The target is a creatininase family protein from Chloroflexota, possibly one domain of a longer chain. Its family is named for an enzyme that opens the ring of creatinine. The binder is a nanobody, a single antibody domain that reaches its target mainly through three loops, CDR1, CDR2 and CDR3. Nothing described here was made or tested in a laboratory: the structures and the binding outcomes alike are computed predictions.

Target sequence: MARLLEELGWPDVQEYLDRDDRLILVVGSTEQHGRHMAFGSDVWQPWEVARRLSDRTGVLLAPAVSYGMSLHHLGFPGSLSLRPDTLTSVLIDLLESAYGHGFRHVLLLNGHGGNAASIQVALVEVLNELHGLDVRVGHWWREPEVEDVFAQGLPGVASGHADPSETSVVLAIRPDAVHLERADHSPDAPRGLFLTRQVFLEHYPHGVIGGDPRRASAELGEAALAAAVAAYERVLAAMRPDL

Starting nanobody sequence: QVQLVESGGGLVQAGGSLRLSCAASGNIDLGAVVGWYRQTPGSQRELVATILASSGGRAGNTNYVDSVKGRFTISGDNAKNTVYLQMSSLKPEDTAVYYCNLGGWDVVSDEEYEYWGQGTQVTVSS

Structure prediction before any mutation:
Amino acid sequence: MARLLEELGWPDVQEYLDRDDRLILVVGSTEQHGRHMAFGSDVWQPWEVARRLSDRTGVLLAPAVSYGMSLHHLGFPGSLSLRPDTLTSVLIDLLESAYGHGFRHVLLLNGHGGNAASIQVALVEVLNELHGLDVRVGHWWREPEVEDVFAQGLPGVASGHADPSETSVVLAIRPDAVHLERADHSPDAPRGLFLTRQVFLEHYPHGVIGGDPRRASAELGEAALAAAVAAYERVLAAMRPDL
Amino acid sequence: QVQLVESGGGLVQAGGSLRLSCAASGNIDLGAVVGWYRQTPGSQRELVATILASSGGRAGNTNYVDSVKGRFTISGDNAKNTVYLQMSSLKPEDTAVYYCNLGGWDVVSDEEYEYWGQGTQVTVSS
């Protein structure tokens, strides 16, 4: 059964810390995912990985950070963004709080590429100041085992945004949040294009990057989730091999 | 492809000042991080300072290694796609090759990217 921090009282956390000092933390975003897929996608995907990990390992799972750096998506109604420095500060505060209670090993599962630099800056600060803290970052969809699933199941399809890979995962988790009849796709753009809000809208007016989402399947999404869970279970074990 | 070009290095006496510049050949992404690193012969590169690229002219989060706090300042000029390292109260131990680093996430390819400059020599004489 998953150990969700939000369902516990403080005495339960005290007892947990007597035996284990690992914590799973999830960060996602609230941003558009084309016309075919819900705003919750970048939270739901790493959350489902984390929930299964906690269920299998008993490692405590903190509530997700549901807002990330999504400034490049603000041209689409409903996208909500933190500034990059605000996200960094949120992550620093959460990691400092956890450290203060005795957590020493954190698996930070990220669901959105736009968060990556903010995460990196947060880690530079906390790891220099909080001696003995071990933080492992997983951009969950970039695990080699996950990439292998999509390379085999969607050959020749580049990843991007709201693409067939991501759509497959959301189909496995929340099929009612996917509306493939609304799907668009965009031709690939040249690599190295730096995306402000304006540049994003000029190149991707439908909000989608990559191949046709109609190629998605829930079976591929489930395989990707299972591959991620297996990979991160090994990471959690390596943090405390004595347990 | 982004190219990073450092400039502003050179020879300076202890107690002096230099300003290093790192010019990027393209726009720096919102949420990208720019860092200055330094390296002496026989050592690994050491992080010196970082700045998070922020929007709207707000100063981004900065970080410094302890040995330079209070003496070095990292800053950016969005109009010129340039990041600066203002070095003051220079000491002989600051002698190194200084490298600019740009890290971020390419939304199109859905991958992390990292670019390094060629380095600029800073020599601080006694």

Residues are numbered straight along each chain, not by an antibody scheme. The target's site combines greasy patches, charged residues and a glycine-rich stretch. In the starting model, binder CDR1 residues N27 and D29 lay on target F194, L30 on L71, and V33 on A117 and V121. In CDR2, L52 covered P84, D85, A117 and V121, while R58 sat against R83 despite their like charges. In CDR3, W105 packed among G113, A116, H139, W141 and R142, and D110 hydrogen-bonded to W141. Each round below tried one or more swaps on the incumbent, the best design so far.

Round 1 made a single CDR1 swap, A32S. The new design was predicted to bind more tightly and became the incumbent. Yet S32 only grazed target A117, just as A32 had. The changes lay elsewhere: binder D110 gained a hydrogen bond to S159 and contact with G160, while S55 lost its hydrogen bond to R83. The contacts at position 32 don't explain the gain.

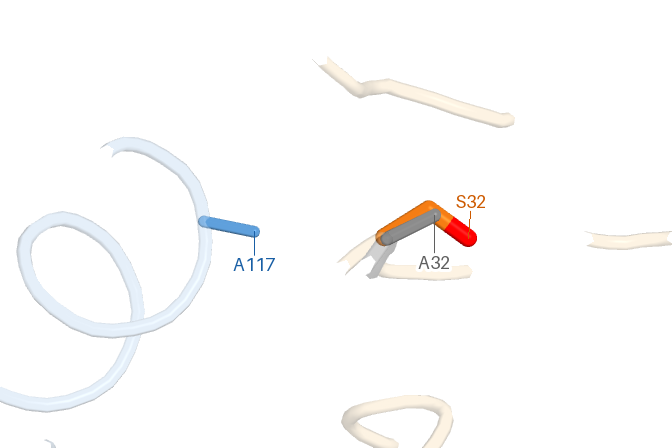
A32S, with the old side chain in gray, the new one in orange and target residue A117 in blue. Throughout, dashed lines are the polar contacts of just the one model drawn; the text follows the consensus of the predictions, so the two can differ.

Round 2 combined S32V in CDR1 with D110N in CDR3. Together they were predicted to bind more weakly, so the incumbent stayed. V32 picked up packing on target F194. N110 still lay against W141, S159 and G160, but D110's hydrogen bonds to W141 and S159 were gone, as was its backbone hydrogen bond to R142; one to the backbone of G160 appeared instead. Losing the negative charge may have cost more than the greasy contact returned, though the pair can't be separated here.

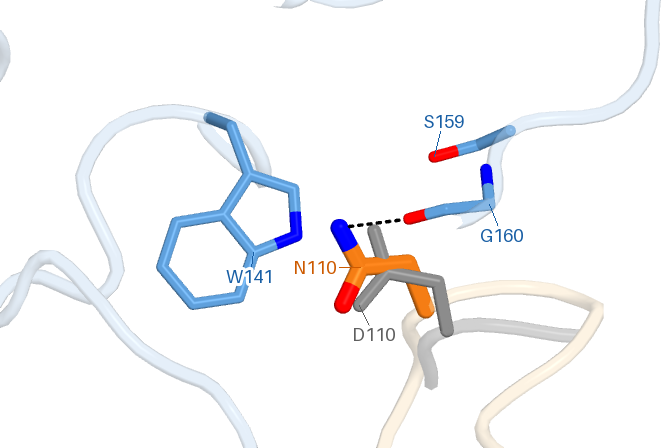
D110N beside target residues W141, S159 and G160.

Round 3 paired two CDR3 swaps, D106P and S109G. The prediction was far weaker binding, and the modelling could not settle the variant on the site with any certainty. The incumbent was kept. Before the swaps, D106 had only brushed target G192, and S109 had lightly met R142, S159 and R191. Contacts that slight don't account for so large a fall, and neither swap can be singled out.

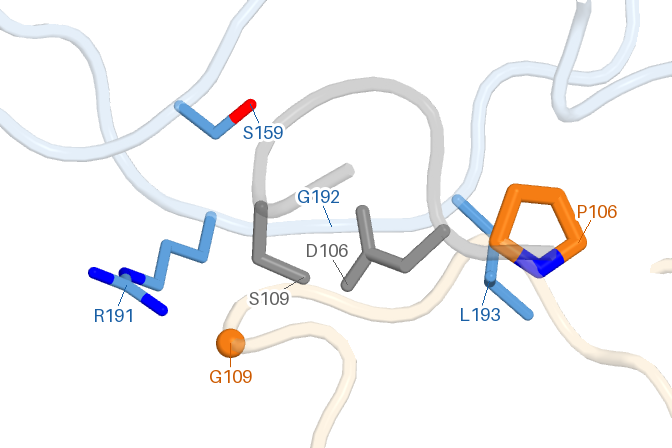
D106P and S109G, with the variant laid onto the earlier design's pose, near target residues S159, R191, G192 and L193.

Round 4 joined I28F in CDR1 to L52A and S54F in CDR2. This trio was expected to bind more weakly, and the incumbent held. F28 merely grazed target F194. L52 had covered P84, D85, A117 and V121; A52 kept only P84, probably because its side chain is so much smaller. F54 lost the hydrogen bond S54 had made to D85, and the neighboring R58 lost its salt bridge to that same residue. Several small contacts gained elsewhere did not make up the difference, and the blame can't be divided among the three.

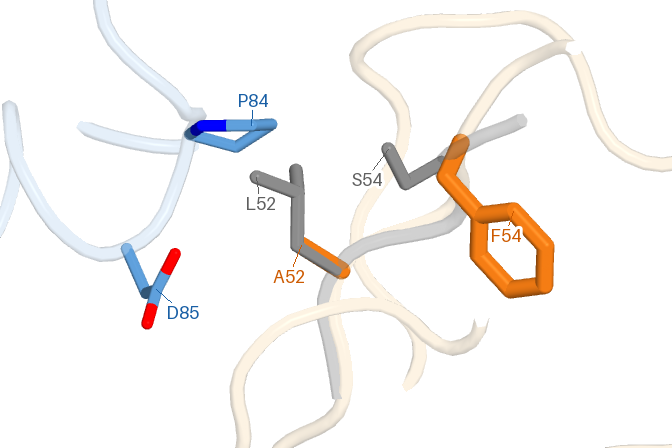
L52A and S54F, with the old binder laid onto the new pose, near target residues P84 and D85.

Round 5 tested D110G alone. Predicted binding became far weaker, with no dependable placement for the variant, and the incumbent remained. D110 had hydrogen-bonded to target W141 and S159, packed on both and on G160, and made a backbone hydrogen bond to R142. Glycine has no side chain to offer in exchange, which probably explains much of the loss.

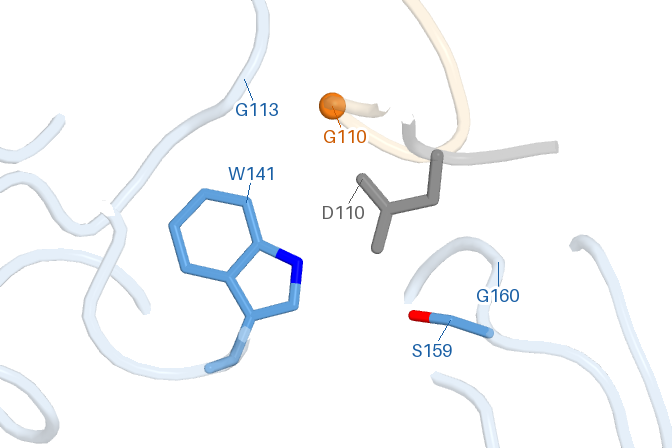
D110G, with the variant laid onto the earlier design's pose, near target residues G113, W141, S159 and G160.

Round 6 put D29I in CDR1 together with W105Q in CDR3. It too was predicted to bind far more weakly, without a trustworthy bound arrangement, so nothing was carried forward. D29 had rested on target F194, while W105 had filled a broad area formed by G113, A116, H139, W141 and R142. Glutamine is smaller and not aromatic, so it may have left that area poorly filled, but this round can't separate it from D29I.

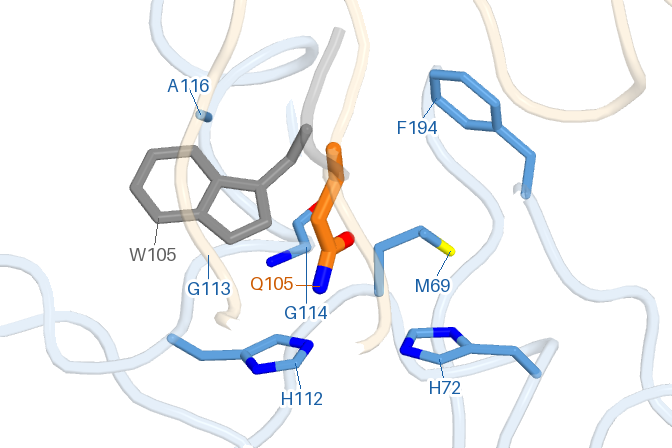
W105Q near target residues M69, H72, H112, G113, G114, A116 and F194.

Round 7 was S54G, one swap in CDR2. Predicted binding was about the same, and the incumbent stayed. The hydrogen bond from S54 to target D85 vanished, since glycine has no side chain to make it, and N61 let go of T88. V108 gained packing on Y204. The lost hydrogen bond seems to have contributed little in this setting.

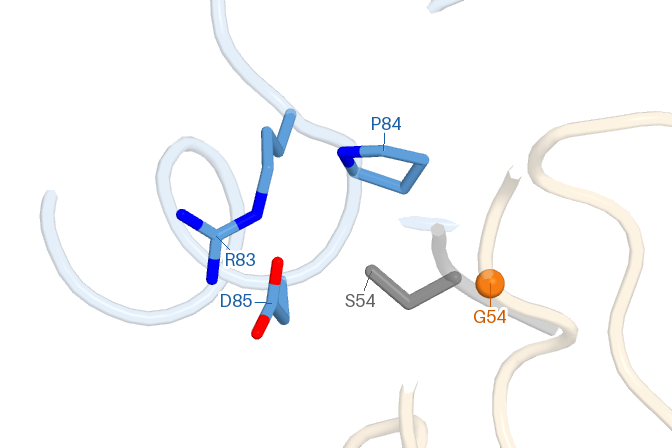
S54G near target residues R83, P84 and D85.

Round 8 brought three swaps, one per loop: L30Y, G56P and E112F. The combination was predicted to bind more tightly and became the incumbent. Y30 stayed on target L71, as L30 had, and position 56 touched nothing steadily before or after. The clearest change was at 112, where E112 had only skimmed A116 and H139; F112 packed on both, and on G113 and R142. W105 shifted, keeping G113, gaining H112 and G114, and giving up A116, H139 and W141. A large aromatic at 112 plausibly helped, but the trio shares the credit.

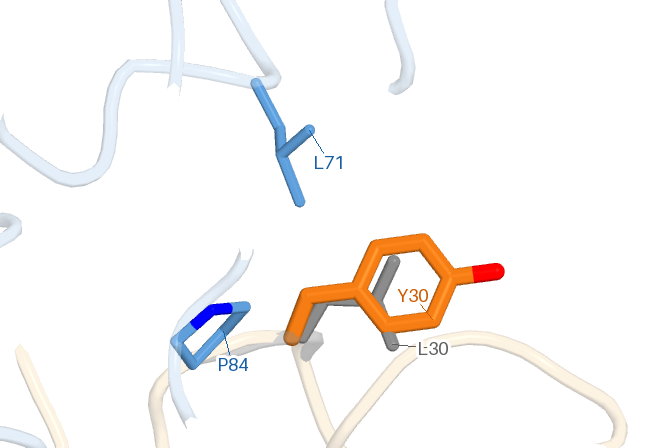
L30Y near target residues L71 and P84.

Round 9 was V33K in CDR1. It was predicted to bind far more weakly, its position on the target left in doubt, and the incumbent stood. V33 had packed on target A117 and V121. Lysine brings a positive charge to that greasy contact, a likely reason for the loss.

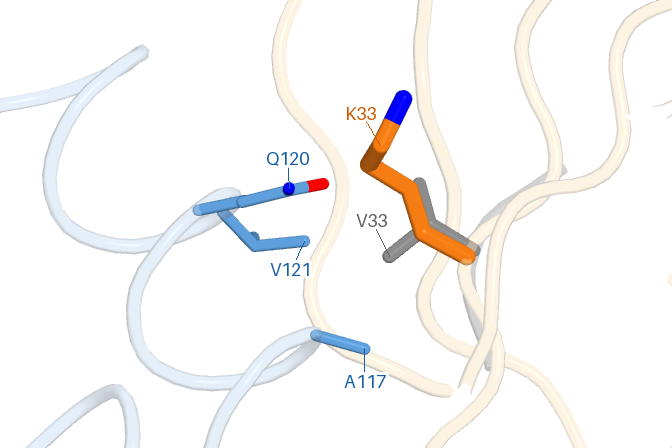
V33K near target residues A117, Q120 and V121.

Round 10 combined S55W in CDR2 with W105L and E111Q in CDR3. Far weaker binding was predicted, again with no reliable complex, and the incumbent was unchanged. S55 had only touched target R83. W105 had packed on H112, G113 and G114, and E111 had held a salt bridge with R142. Glutamine, being neutral, cannot keep that salt bridge, but how much each swap cost is unknown.

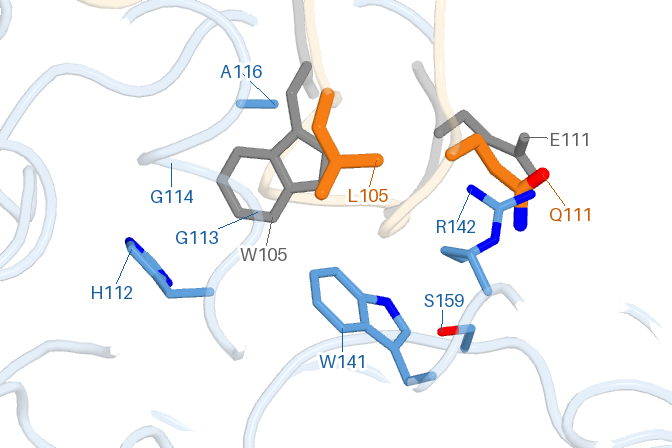
W105L and E111Q near target residues H112, G113, G114, A116, W141, R142 and S159.

Round 11 paired A53S in CDR2 with W105F in CDR3. This design was predicted to bind more weakly, and the incumbent was retained. S53 grazed target P84 exactly as A53 had. F105 kept G113 and reached W141, but lost H112 and G114. Phenylalanine is aromatic yet smaller than tryptophan, which may be why it covered less. N63 also lost its hydrogen bond to the backbone of V121.

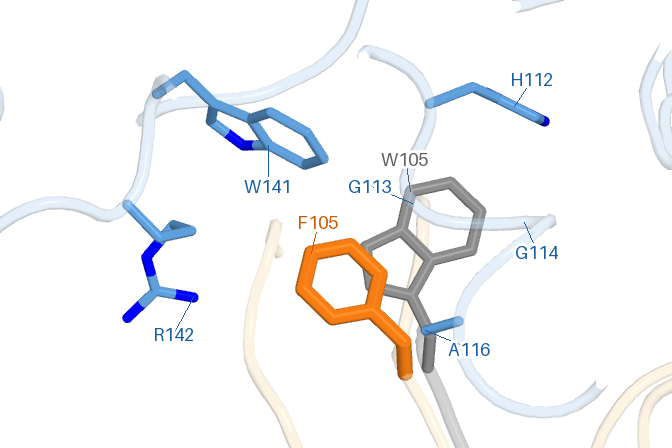
W105F near target residues H112, G113, G114, A116, W141 and R142.

Round 12 introduced two prolines, S55P in CDR2 and V107P in CDR3. The pair was predicted to bind more tightly and took over as the incumbent. Where S55 had merely touched target R83, P55 packed on L71 and R83 and made a backbone hydrogen bond to R83. P107 kept V107's packing on L195 and added H72. The wider nonpolar contact may have helped, but the two swaps were never tested apart.

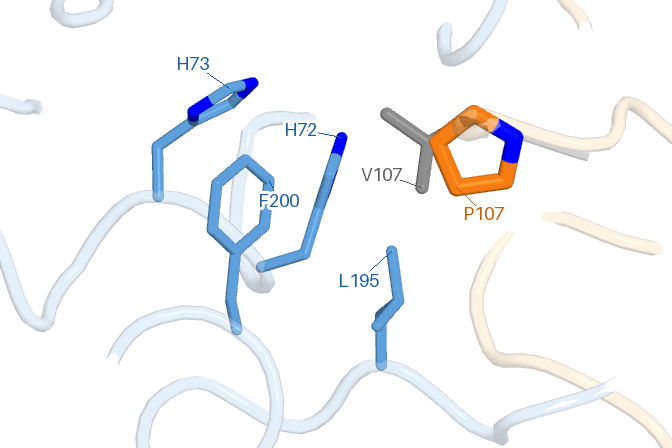
V107P near target residues H72, H73, L195 and F200.

Round 13 swapped Y30Q in CDR1, R58S in CDR2 and D106S in CDR3. Predicted binding weakened, so the incumbent stayed. Q30 still packed on target L71, and position 106 had no steady contact either way. R58 had paired its charge with D85 and hydrogen-bonded to T86; S58 made hydrogen bonds to R83 and D85 instead. An uncharged serine cannot replace the salt bridge, a probable part of the loss. P55's backbone hydrogen bond to R83 also disappeared.

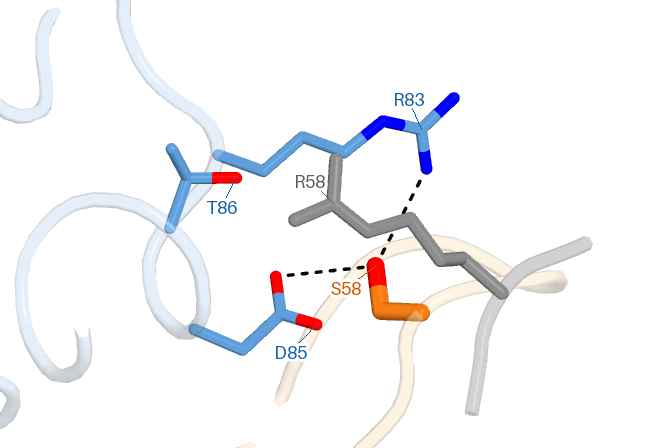
R58S near target residues R83, D85 and T86.

Round 14 made three CDR3 swaps: S109T, D110N and E114D. Predicted binding was essentially unchanged, and the incumbent was kept. T109 brushed target S159 as S109 had, and position 114 stayed clear of the target. N110 kept the hydrogen bond to S159 and gained contact with G160, but lost W141 and the backbone hydrogen bond to R142. Asparagine is still polar, which may be why the change was tolerated in this company.

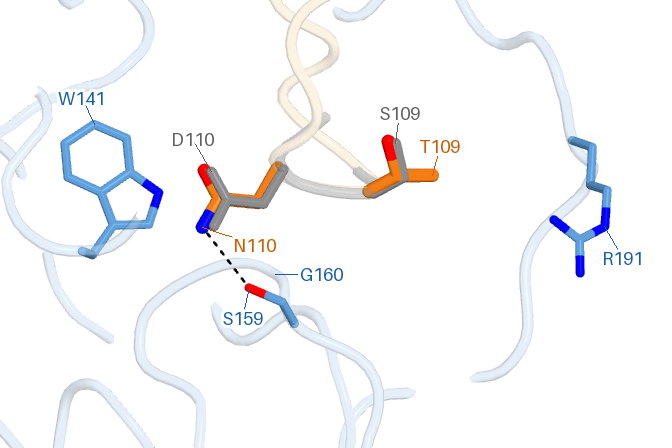
D110N and S109T near target residues W141, S159, G160 and R191.

Round 15 tried W105Q by itself. Far weaker binding was predicted, and no convincing docked position emerged, so the incumbent survived. W105 had packed on target H112, G113 and G114. With no partner swap to share the blame, the loss points to the large aromatic side chain, which glutamine does not replace.

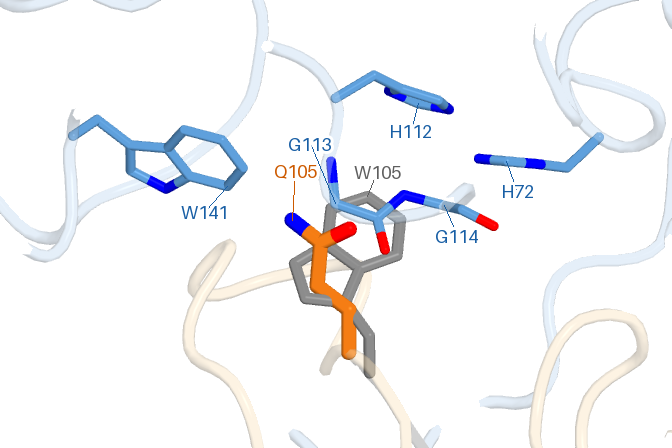
W105Q near target residues H72, H112, G113, G114 and W141.

Round 16 reversed a charge in CDR2 with R58E. The result was predicted to bind more weakly, leaving the incumbent in place. E58 formed a salt bridge with target R83, where R58 had faced a like charge. But R58's salt bridge to D85 and hydrogen bond to T86 were lost, and P55 let go of R83. A negative side chain cannot pair with D85, so the exchange probably cost more than it gained.

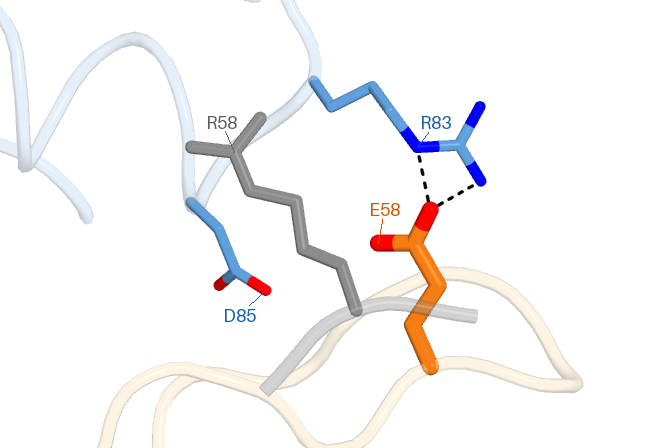
R58E, with the old binder laid onto the new pose, near target residues R83 and D85.

Round 17 combined S54K and P55R in CDR2 with S109Y in CDR3. It was predicted to bind far more weakly, and the incumbent was not displaced. K54 lost S54's packing on target P84 and hydrogen bond to D85. R55 still lay on R83, but now with like charges close together, and it gave up L71 and the backbone hydrogen bond. Y109 packed on R191 and hydrogen-bonded to the backbone of A189. The added positive charge beside R83 is a plausible cost, though the three swaps remain entangled.

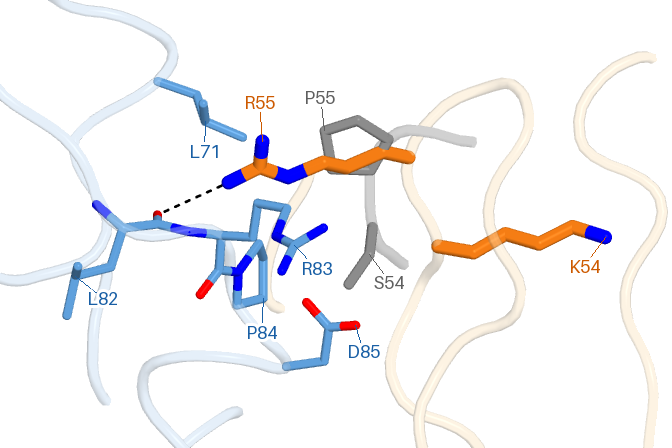
P55R and S54K near target residues L71, L82, R83, P84 and D85.

The overall best was therefore the design from round 12, carrying A32S, L30Y, G56P, E112F, S55P and V107P. It is predicted to bind far more tightly than the starting nanobody.

Final nanobody sequence: QVQLVESGGGLVQAGGSLRLSCAASGNIDYGSVVGWYRQTPGSQRELVATILASPPGRAGNTNYVDSVKGRFTISGDNAKNTVYLQMSSLKPEDTAVYYCNLGGWDPVSDEFYEYWGQGTQVTVSS

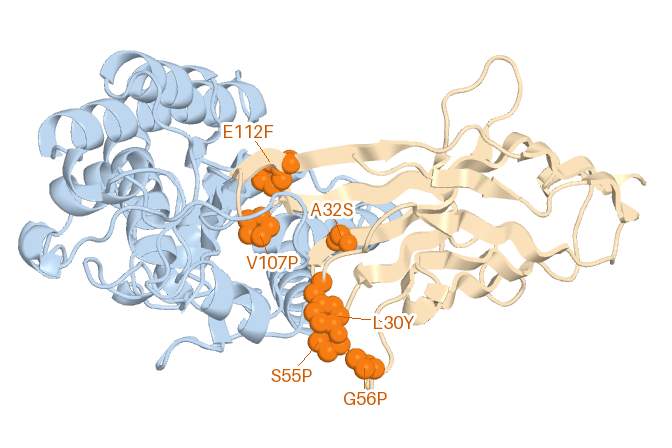
The whole final complex, with the target in pale blue, the binder in pale orange and the side chains that differ from the start as orange spheres.

For this target, the predictions favor a binder that fills the glycine-rich stretch at H112 to G114 with a large aromatic. Tryptophan at binder position 105 has the strongest support: glutamine alone was far worse, and leucine and phenylalanine both appeared in losing combinations. F112 looks like a useful neighbor, though it arrived with two other swaps.

Position 33 wants a small greasy side chain against A117 and V121, not a lysine. Position 110 needs a polar side chain near W141 and S159: aspartate served well, asparagine had mixed results in combinations, and glycine was far worse. At 58, arginine is favored for its reach to D85 and T86, even with R83 close by.

Other lessons are softer. Prolines at 55 and 107 came in together with a predicted gain, while tryptophan or arginine at 55 appeared only in far weaker combinations. Leucine at 52 covers much of the site, but its replacement was never tested alone. Serine at 54 seems replaceable by glycine. Above all, the predictions advise against emptying the 105 and 110 contacts, putting a positive charge on the greasy patch at A117 and V121, or giving up the positive partner for D85.